The binder covers one face of the target, the molybdopterin synthase sulfur carrier subunit from Actinomycetes. This surface is made of several strands and the loops beside them, with aromatic, aliphatic and proline side chains set among polar and charged ones. The binder is a 79-residue miniprotein that lays two helices across it.

Target sequence: MQVIRVHYWAAARSAAGVAEEDVDVPGPVTLADLRADLVRRHPESDRLADVIKVCSVVIGDRPVSSSDPGSVLVEPGDTVEFLPPFAGG

Starting binder sequence: SGEFERKLKRFERYGEQLDILARRIYNVIKMIEEAEKKLEEGDEEKKEYLENLKEAEKMLMRAFKRKKRKFEKAKKEVQ

Here is the predicted structure of the unmutated complex.
């Protein structure tokens, strides 16, 4: 299977307009490239780009550092959770 | 029917609980990042605090995973 499963929670769900989606990929992708692809998939959303970049990210059972999304790999078969900050902005 | 409405309410409640857990996990991740920075700056008193935060993160992730399984089961019951 060459699929990454994405879940959006709370404000991220509102911004994306869906709770979850599958992304077909040819192989491992960086988290940065995945974020760009997800924004591209939702051209109707004014907010997704801003919300997704402030989310904490969990890949499988592993929270990832926010320091360099270009060095974080997401593999086919992974689930990626977008966890936005608490309300306030 | 009343049975479907009860199943729908349970599904919605699990989703709300997952949103709460997601926010708590976000907060713990940020606290860990801050504690790691202070340790790197030489604040050795943060080492035990960081270890406690990592344990809290692990417990929250377990709770999130357990609730997500219930959420997915409840979702199937209303589809």
């Amino acid at each position: 299977m060459q699929v990454i499963r994405v879940h959006y929670w709370a404000a991220a769900r509102s911004a994306a307009g869906v709770a979850e989606e599958d992304v077909d990929v040819p192989g491992p992708v960086t988290l940065a490239d995945l974020r760009a692809d997800l924004v591209r998939r939702h051209p109707e959303s004014d907010r997704l780009a801003d919300v997704i970049k402030v989310c904490s990210v969990v890949i499988g059972d592993r929270p990832v550092s926010s320091s360099d999304p270009g060095s974080v790999l997401v593999e086919p078969g992974d689930t990626v959770e977008f966890l936005p900050p608490f309300a306030g902005g | 029917s009343g049975e479907f409405e009860r199943k729908l309410k349970r599904f919605e409640r699990y989703g709300e609980q997952l949103d709460i857990l997601a926010r708590r996990i976000y907060n713990v991740i940020k606290m860990i990042e801050e504690a790691e920075k202070k340790l790197e700056e030489g604040d050795e008193e943060k080492k035990e605090y960081l270890e406690n935060l990592k344990e809290a993160e692990k417990m929250l992730m377990r709770a999130f995973k357990r609730k997500k399984r219930k959420f997915e089961k409840a979702k199937k019951e209303v589809q």

All structures and binding effects described here are computed, not measured. Each variant carries one or two mutations in the binder and is compared with the parent sequence, meaning the best design up to that point.

## Position 26

What does isoleucine do in place of Tyr26? It is predicted to impair binding. The tyrosine, on the first helix, rests against the target's Ser56, Leu83, Pro84 and Pro85, whereas the variant cannot be placed reliably. A shorter, branched hydrocarbon probably lacks the reach and polarity that suit this patch.

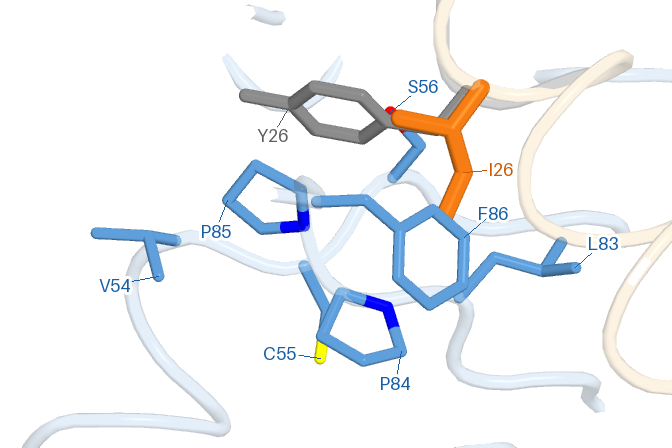
Isoleucine (orange) in place of Tyr26 (gray), with target residues in blue, including Ser56, Leu83, Pro84 and Pro85. Each close-up shows one of several predicted models, with close polar atoms joined by dashes; a bond that most other predictions lack is treated as absent in the text.

## Position 64

How does tyrosine fare in place of Phe64? This variant is a much poorer predicted binder. The phenylalanine, on the second helix, lies against the target's Trp9 and Glu81, and no dependable complex emerges after the mutation. Tyrosine adds only a hydroxyl, which may find neither room nor a hydrogen-bond partner.

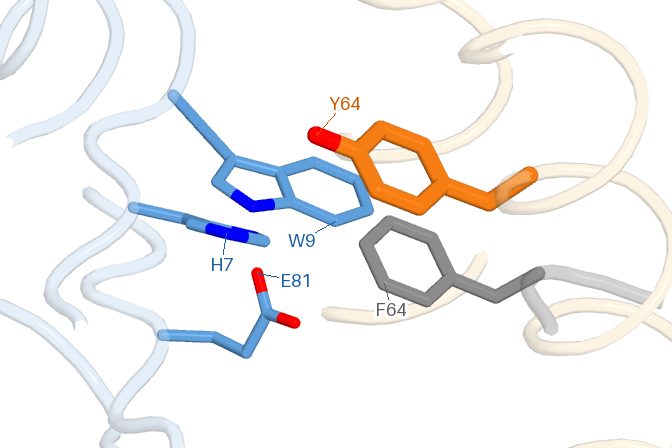
Tyrosine in place of Phe64, with the target's His7, Trp9 and Glu81.

## Positions 22 and 57

What follows from glutamine in place of Ala22 and aspartate in place of Glu57? The pair is computed to be strongly unfavorable. In the parent sequence, the alanine meets the target's Trp9 and the glutamate meets its Pro63; the variant's placement is uncertain. Glutamine may crowd a space suited to a methyl group, though the two effects cannot be separated.

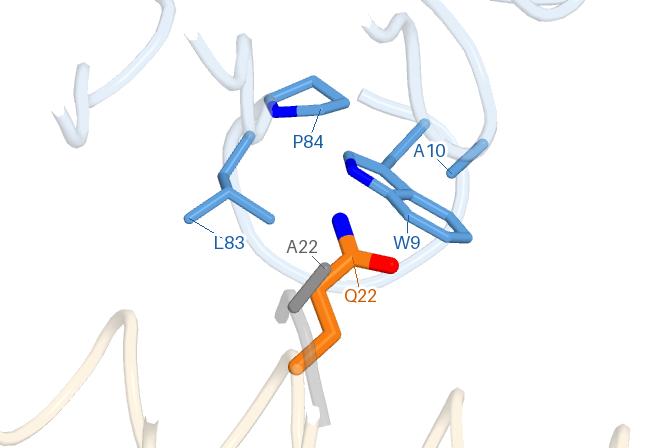
Glutamine in place of Ala22, with the target's Trp9, Ala10, Leu83 and Pro84.

## Position 25

What about asparagine in place of Ile25? It is predicted to be very damaging. The isoleucine makes a hydrophobic contact from the first helix to the target's Leu83, and the variant has no convincing bound arrangement. An amide is probably costly to bury against leucine, whose side chain offers no hydrogen bonds.

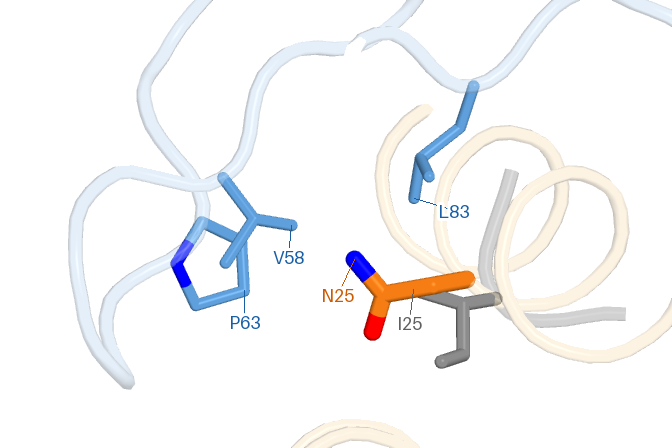
Asparagine in place of Ile25, overlaid on the parent's pose, with the target's Val58, Pro63 and Leu83.

## Positions 18 and 29

What is the effect of phenylalanine in place of Leu18 with tyrosine in place of Ile29? Together they are predicted to impair binding severely. The leucine touches the target's Trp9, and the isoleucine its Ser56 and Pro63. The new rings may be too bulky, but the variant's geometry is unresolved and either mutation could be responsible.

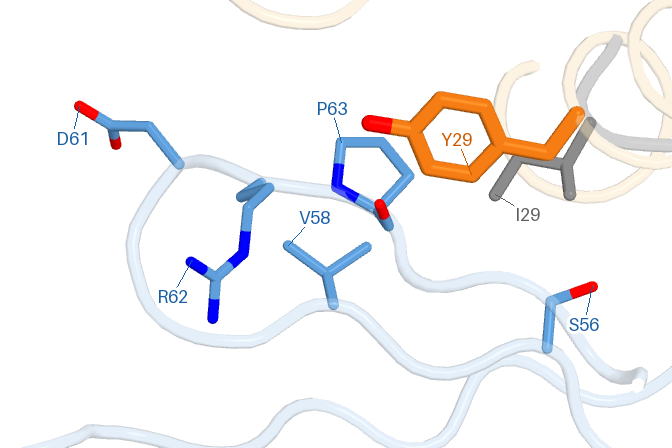
Tyrosine in place of Ile29, overlaid on the parent's pose, with the target's Ser56, Val58 and Pro63.

## Position 23

How does methionine fare in place of Arg23? The variant is a much better predicted binder. From the first helix, arginine contacts only the target's Phe86, while methionine also reaches its Ala10, Pro84 and Pro85. A flexible, uncharged side chain seems well matched to these nonpolar loop residues. This variant becomes the parent sequence.

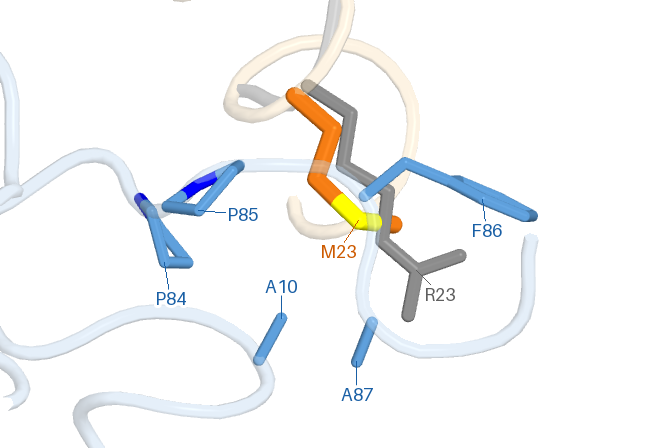
Methionine in place of Arg23, with the target's Ala10, Pro84, Pro85 and Phe86.

## Positions 19 and 26

What happens with isoleucine in place of Asp19 and asparagine in place of Tyr26? The combination is computed to be highly unfavorable, and its binding mode is unclear. The aspartate hydrogen-bonds to the backbone of the target's Ala10 and forms a salt bridge with its Arg13. Isoleucine's side chain can do neither, but losing the tyrosine's broad contact may matter too.

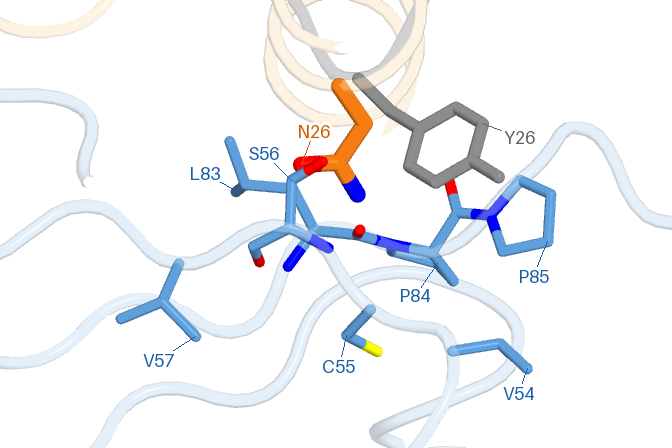
Asparagine in place of Tyr26, overlaid on the parent's pose, with the target's Ser56, Leu83, Pro84 and Pro85.

## Positions 27 and 71

What comes of serine in place of Asn27 and tyrosine in place of Phe71? The pair is predicted to improve binding. The asparagine has no steady partner, while serine grazes the target's Phe86. Tyrosine keeps the phenylalanine's contact with the target's Trp9 and adds its His7, although the binder's Lys68 loses some packing against the target's Glu81. The wider aromatic contact may help, but neither mutation is tested alone. Both are carried forward.

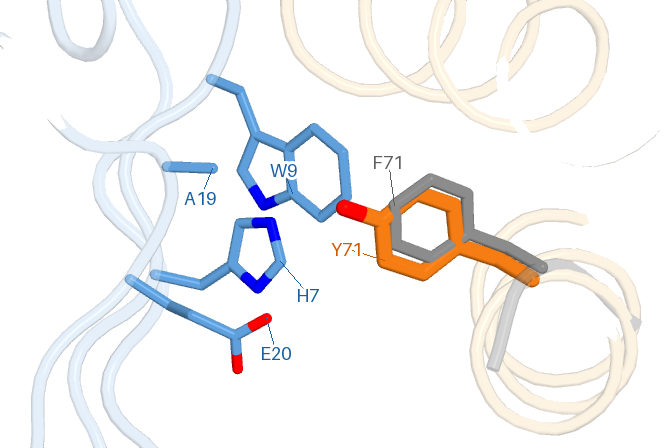
Tyrosine in place of Phe71, with the target's His7, Trp9 and Glu20.

## Position 68

What does histidine do in place of Lys68? It is predicted to be damaging. The lysine, on the second helix, runs along the target's His7 and Trp9 and forms a salt bridge with its Glu81. Histidine retains only the tryptophan contact, probably because it is shorter and mostly uncharged.

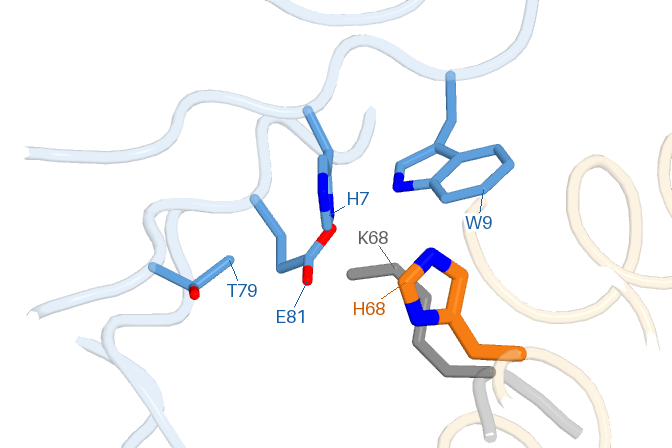
Histidine in place of Lys68, with the target's His7, Trp9 and Glu81.

## Position 22

How does the design respond to phenylalanine in place of Ala22? It becomes a far poorer predicted binder. The alanine nestles against the target's Trp9 and Leu83, and the variant yields no trustworthy complex. Together with the earlier glutamine variant, this suggests that the helix sits too close here for a large side chain.

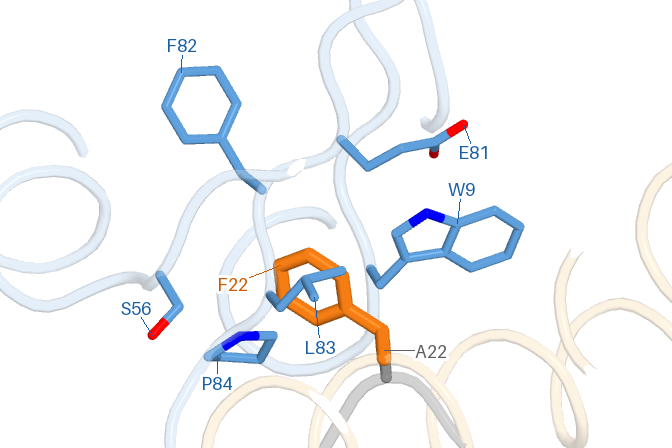
Phenylalanine in place of Ala22, overlaid on the parent's pose, with the target's Trp9, Glu81 and Leu83.

## Positions 25 and 57

What about leucine in place of Ile25 with alanine in place of Glu57? The pair is predicted to be tolerated, without clear gain, so the parent sequence stays. Leucine preserves the contact with the target's Leu83, while alanine gives up the one with its Pro63. Hydrophobic character may be what counts at position 25, and the glutamate appears dispensable.

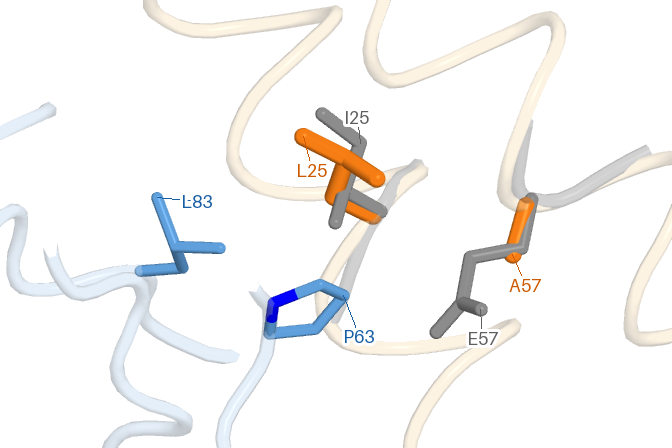
Leucine in place of Ile25 and alanine in place of Glu57, with the target's Pro63 and Leu83.

## Position 57

And phenylalanine in place of Glu57? It is computed to be about neutral and is not kept. The ring meets the target's Pro63 as the glutamate does, but the binder's Met61 loses its contact with that proline. One contact may simply be traded for another.

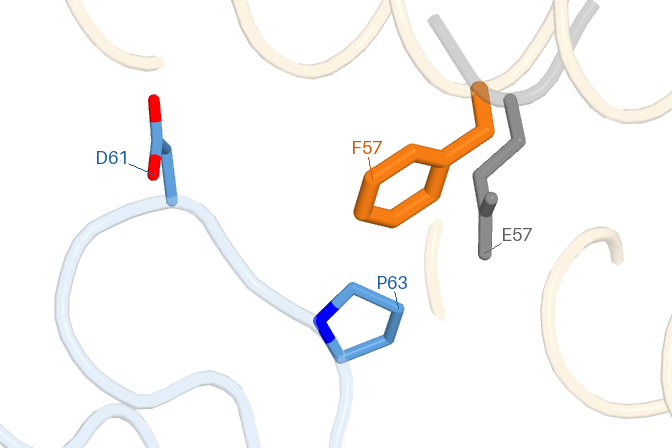
Phenylalanine in place of Glu57, with the target's Asp61 and Pro63.

## Position 27

What is the effect of threonine in place of Ser27? Predicted binding is essentially unchanged, and serine stays. Both residues only brush the target's Phe86, so the added methyl group seems to have little to act on.

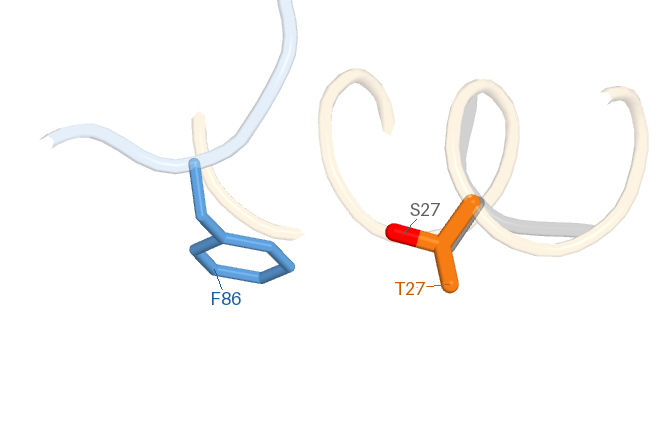
Threonine in place of Ser27, with the target's Phe86.

## Position 26 again

What does aspartate do in place of Tyr26? It is predicted to be advantageous. Aspartate gives up the tyrosine's contact with the target's Cys55 but still touches its Ser56, Leu83, Pro84 and Pro85, and it hydrogen-bonds to both the backbone and side chain of that serine. The binder's Lys30 also gains a hydrogen bond to the backbone of the target's Val54. Well-placed polar bonds apparently outweigh the lost ring, and isoleucine could offer no such bonds. The mutation joins the parent sequence.

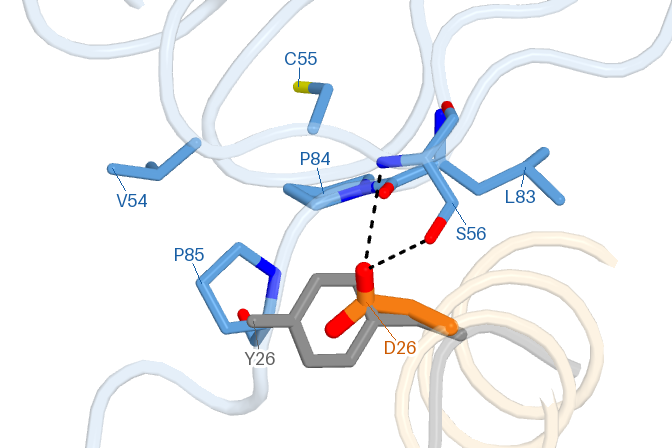
Aspartate in place of Tyr26, with the target's Val54, Cys55, Ser56 and Leu83.

## Positions 23 and 61

What follows from tryptophan in place of Met23 and valine in place of Met61? The pair is predicted to be tolerated but no better, and is not adopted. On the target, the tryptophan keeps Ala10 and Phe86 but loses Pro84 and Pro85, while the valine keeps Asp61 but loses Val58 and Pro63.

Elsewhere, the binder's Arg24 leaves the target's Phe86, and the binder's Lys65 exchanges its packing and salt bridge with the target's Asp61 for a hydrogen bond to the neighboring Gly60 backbone. The binder's Phe64 now reaches the target's Leu83. These gains may offset the losses.

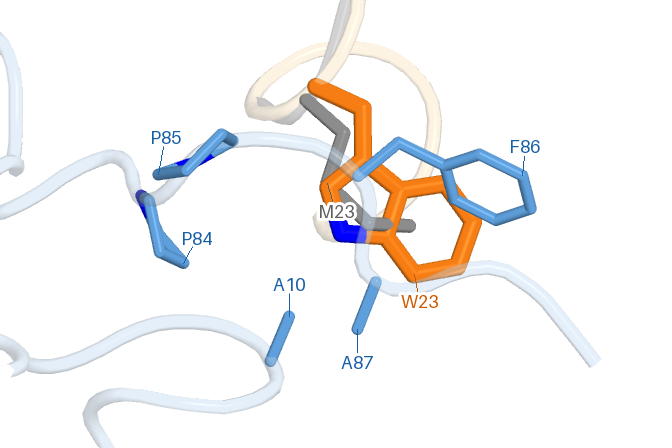
Tryptophan in place of Met23, with the target's Ala10, Pro84, Pro85 and Phe86.

## Position 18

How does tyrosine fare in place of Leu18? It is computed to be strongly unfavorable. Both side chains contact the target's Trp9, but with tyrosine the binder's Lys68 comes away from that tryptophan, while the binder's Phe64 picks up the target's Leu83. Crowding is plausible, although these shifts do not fully explain so large an effect.

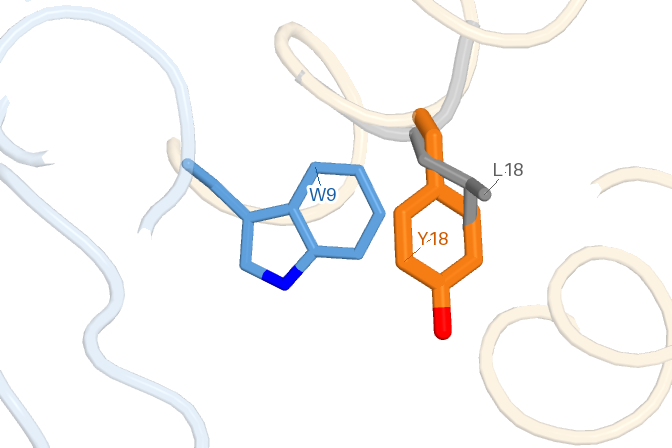
Tyrosine in place of Leu18, with the target's Trp9.

## Position 27 again

What about lysine in place of Ser27? The variant is a comparable predicted binder, and the parent sequence stands. Serine's glancing contact with the target's Phe86 disappears and lysine finds no lasting partner, suggesting that this position contributes little.

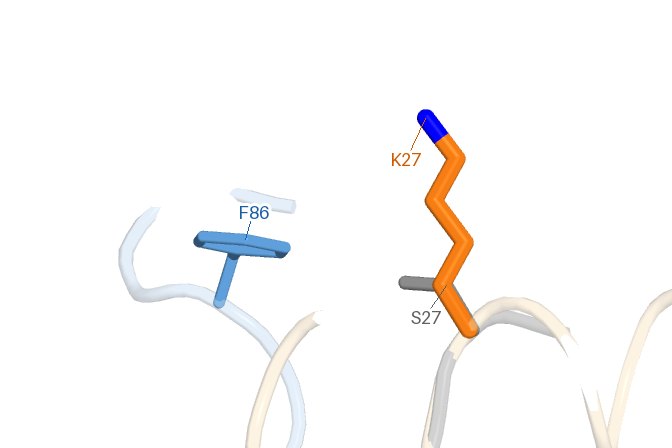
Lysine in place of Ser27, with the target's Phe86.

## Position 24

What happens with lysine in place of Arg24? The mutation is computed to be neutral, and arginine remains. Either residue leans from the first helix onto the target's Phe86, and their similar length and shared charge probably make them interchangeable here.

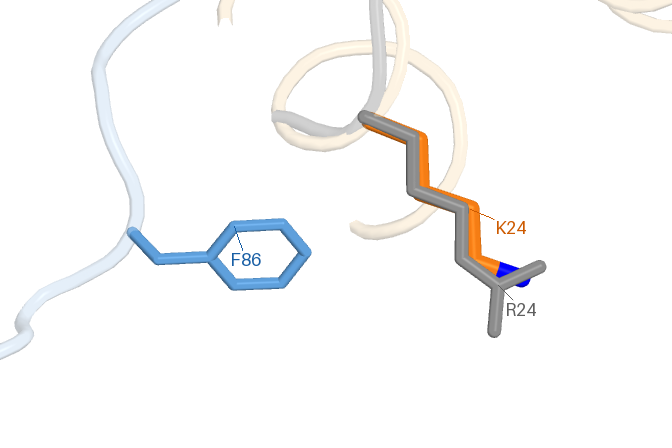
Lysine in place of Arg24, with the target's Phe86.

## Positions 26 and 68

What comes of threonine in place of Asp26 and histidine in place of Lys68? They are predicted to impair binding greatly. Threonine hydrogen-bonds to the backbone of the target's Leu83 but loses the aspartate's bonds to the target's Ser56. Histidine hydrogen-bonds to the target's His7 but lacks the salt bridge with its Glu81. The binder's Ile29 and Glu33 also lose, respectively, a contact with the target's Ser56 and a bond to its Ser66 backbone. Histidine alone is unfavorable in an earlier parent, so threonine probably accounts for only part of the decline.

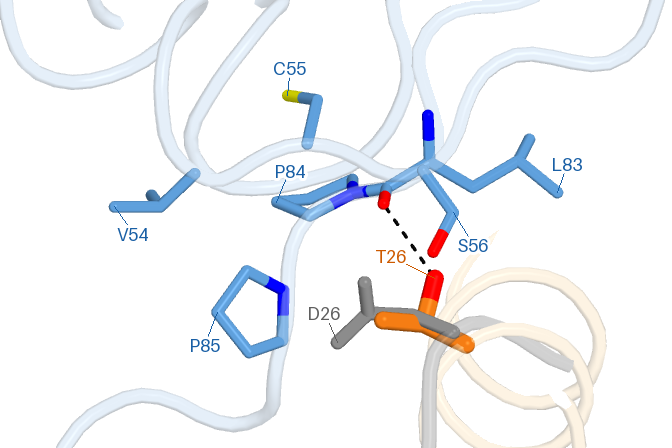
Threonine in place of Asp26, with the target's Ser56, Leu83, Pro84 and Pro85.

## What the predictions favor

The best design has methionine in place of Arg23, aspartate in place of Tyr26, serine in place of Asn27 and tyrosine in place of Phe71. It is a much better predicted binder than the starting sequence, and its interface is modelled with confidence.

Final binder sequence: SGEFERKLKRFERYGEQLDILAMRIDSVIKMIEEAEKKLEEGDEEKKEYLENLKEAEKMLMRAFKRKKRKYEKAKKEVQ

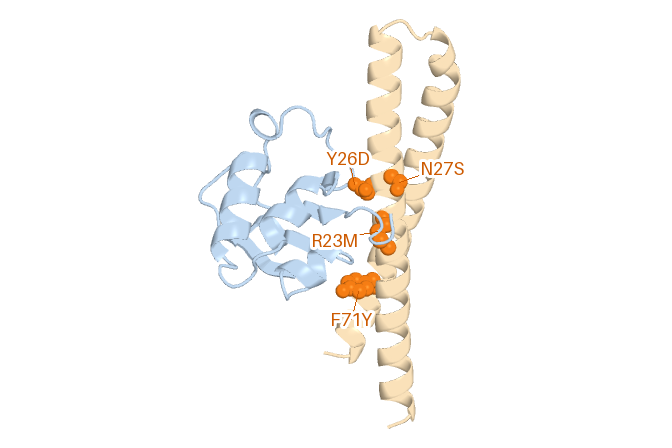
The final complex, with the target in pale blue, the binder in pale orange and side chains that differ from the start as orange spheres.

What does this target want from a binder? The predictions favor a closely fitted nonpolar center, with the binder's Leu18, Ala22, Phe64 and Tyr71 around the target's Trp9, and isoleucine or leucine at binder position 25 against its Leu83. At position 23, methionine is preferred to arginine for covering the target's Ala10 and its loop from Pro84 to Phe86.

Around that center, they favor specific polar pairings: binder Asp26 with target Ser56, and binder Lys68 with target Glu81. Binder Asp19 pairs with target Arg13, though its value is never isolated. Binder positions 27 and 57 accept varied side chains, and position 24 takes arginine or lysine.

The predictions argue against bulk at binder position 22, tyrosine at 18 or 64, asparagine at 25, isoleucine at 26 and histidine at 68. Overall, they favor side chains whose size and polarity match the local surface over those that are simply larger.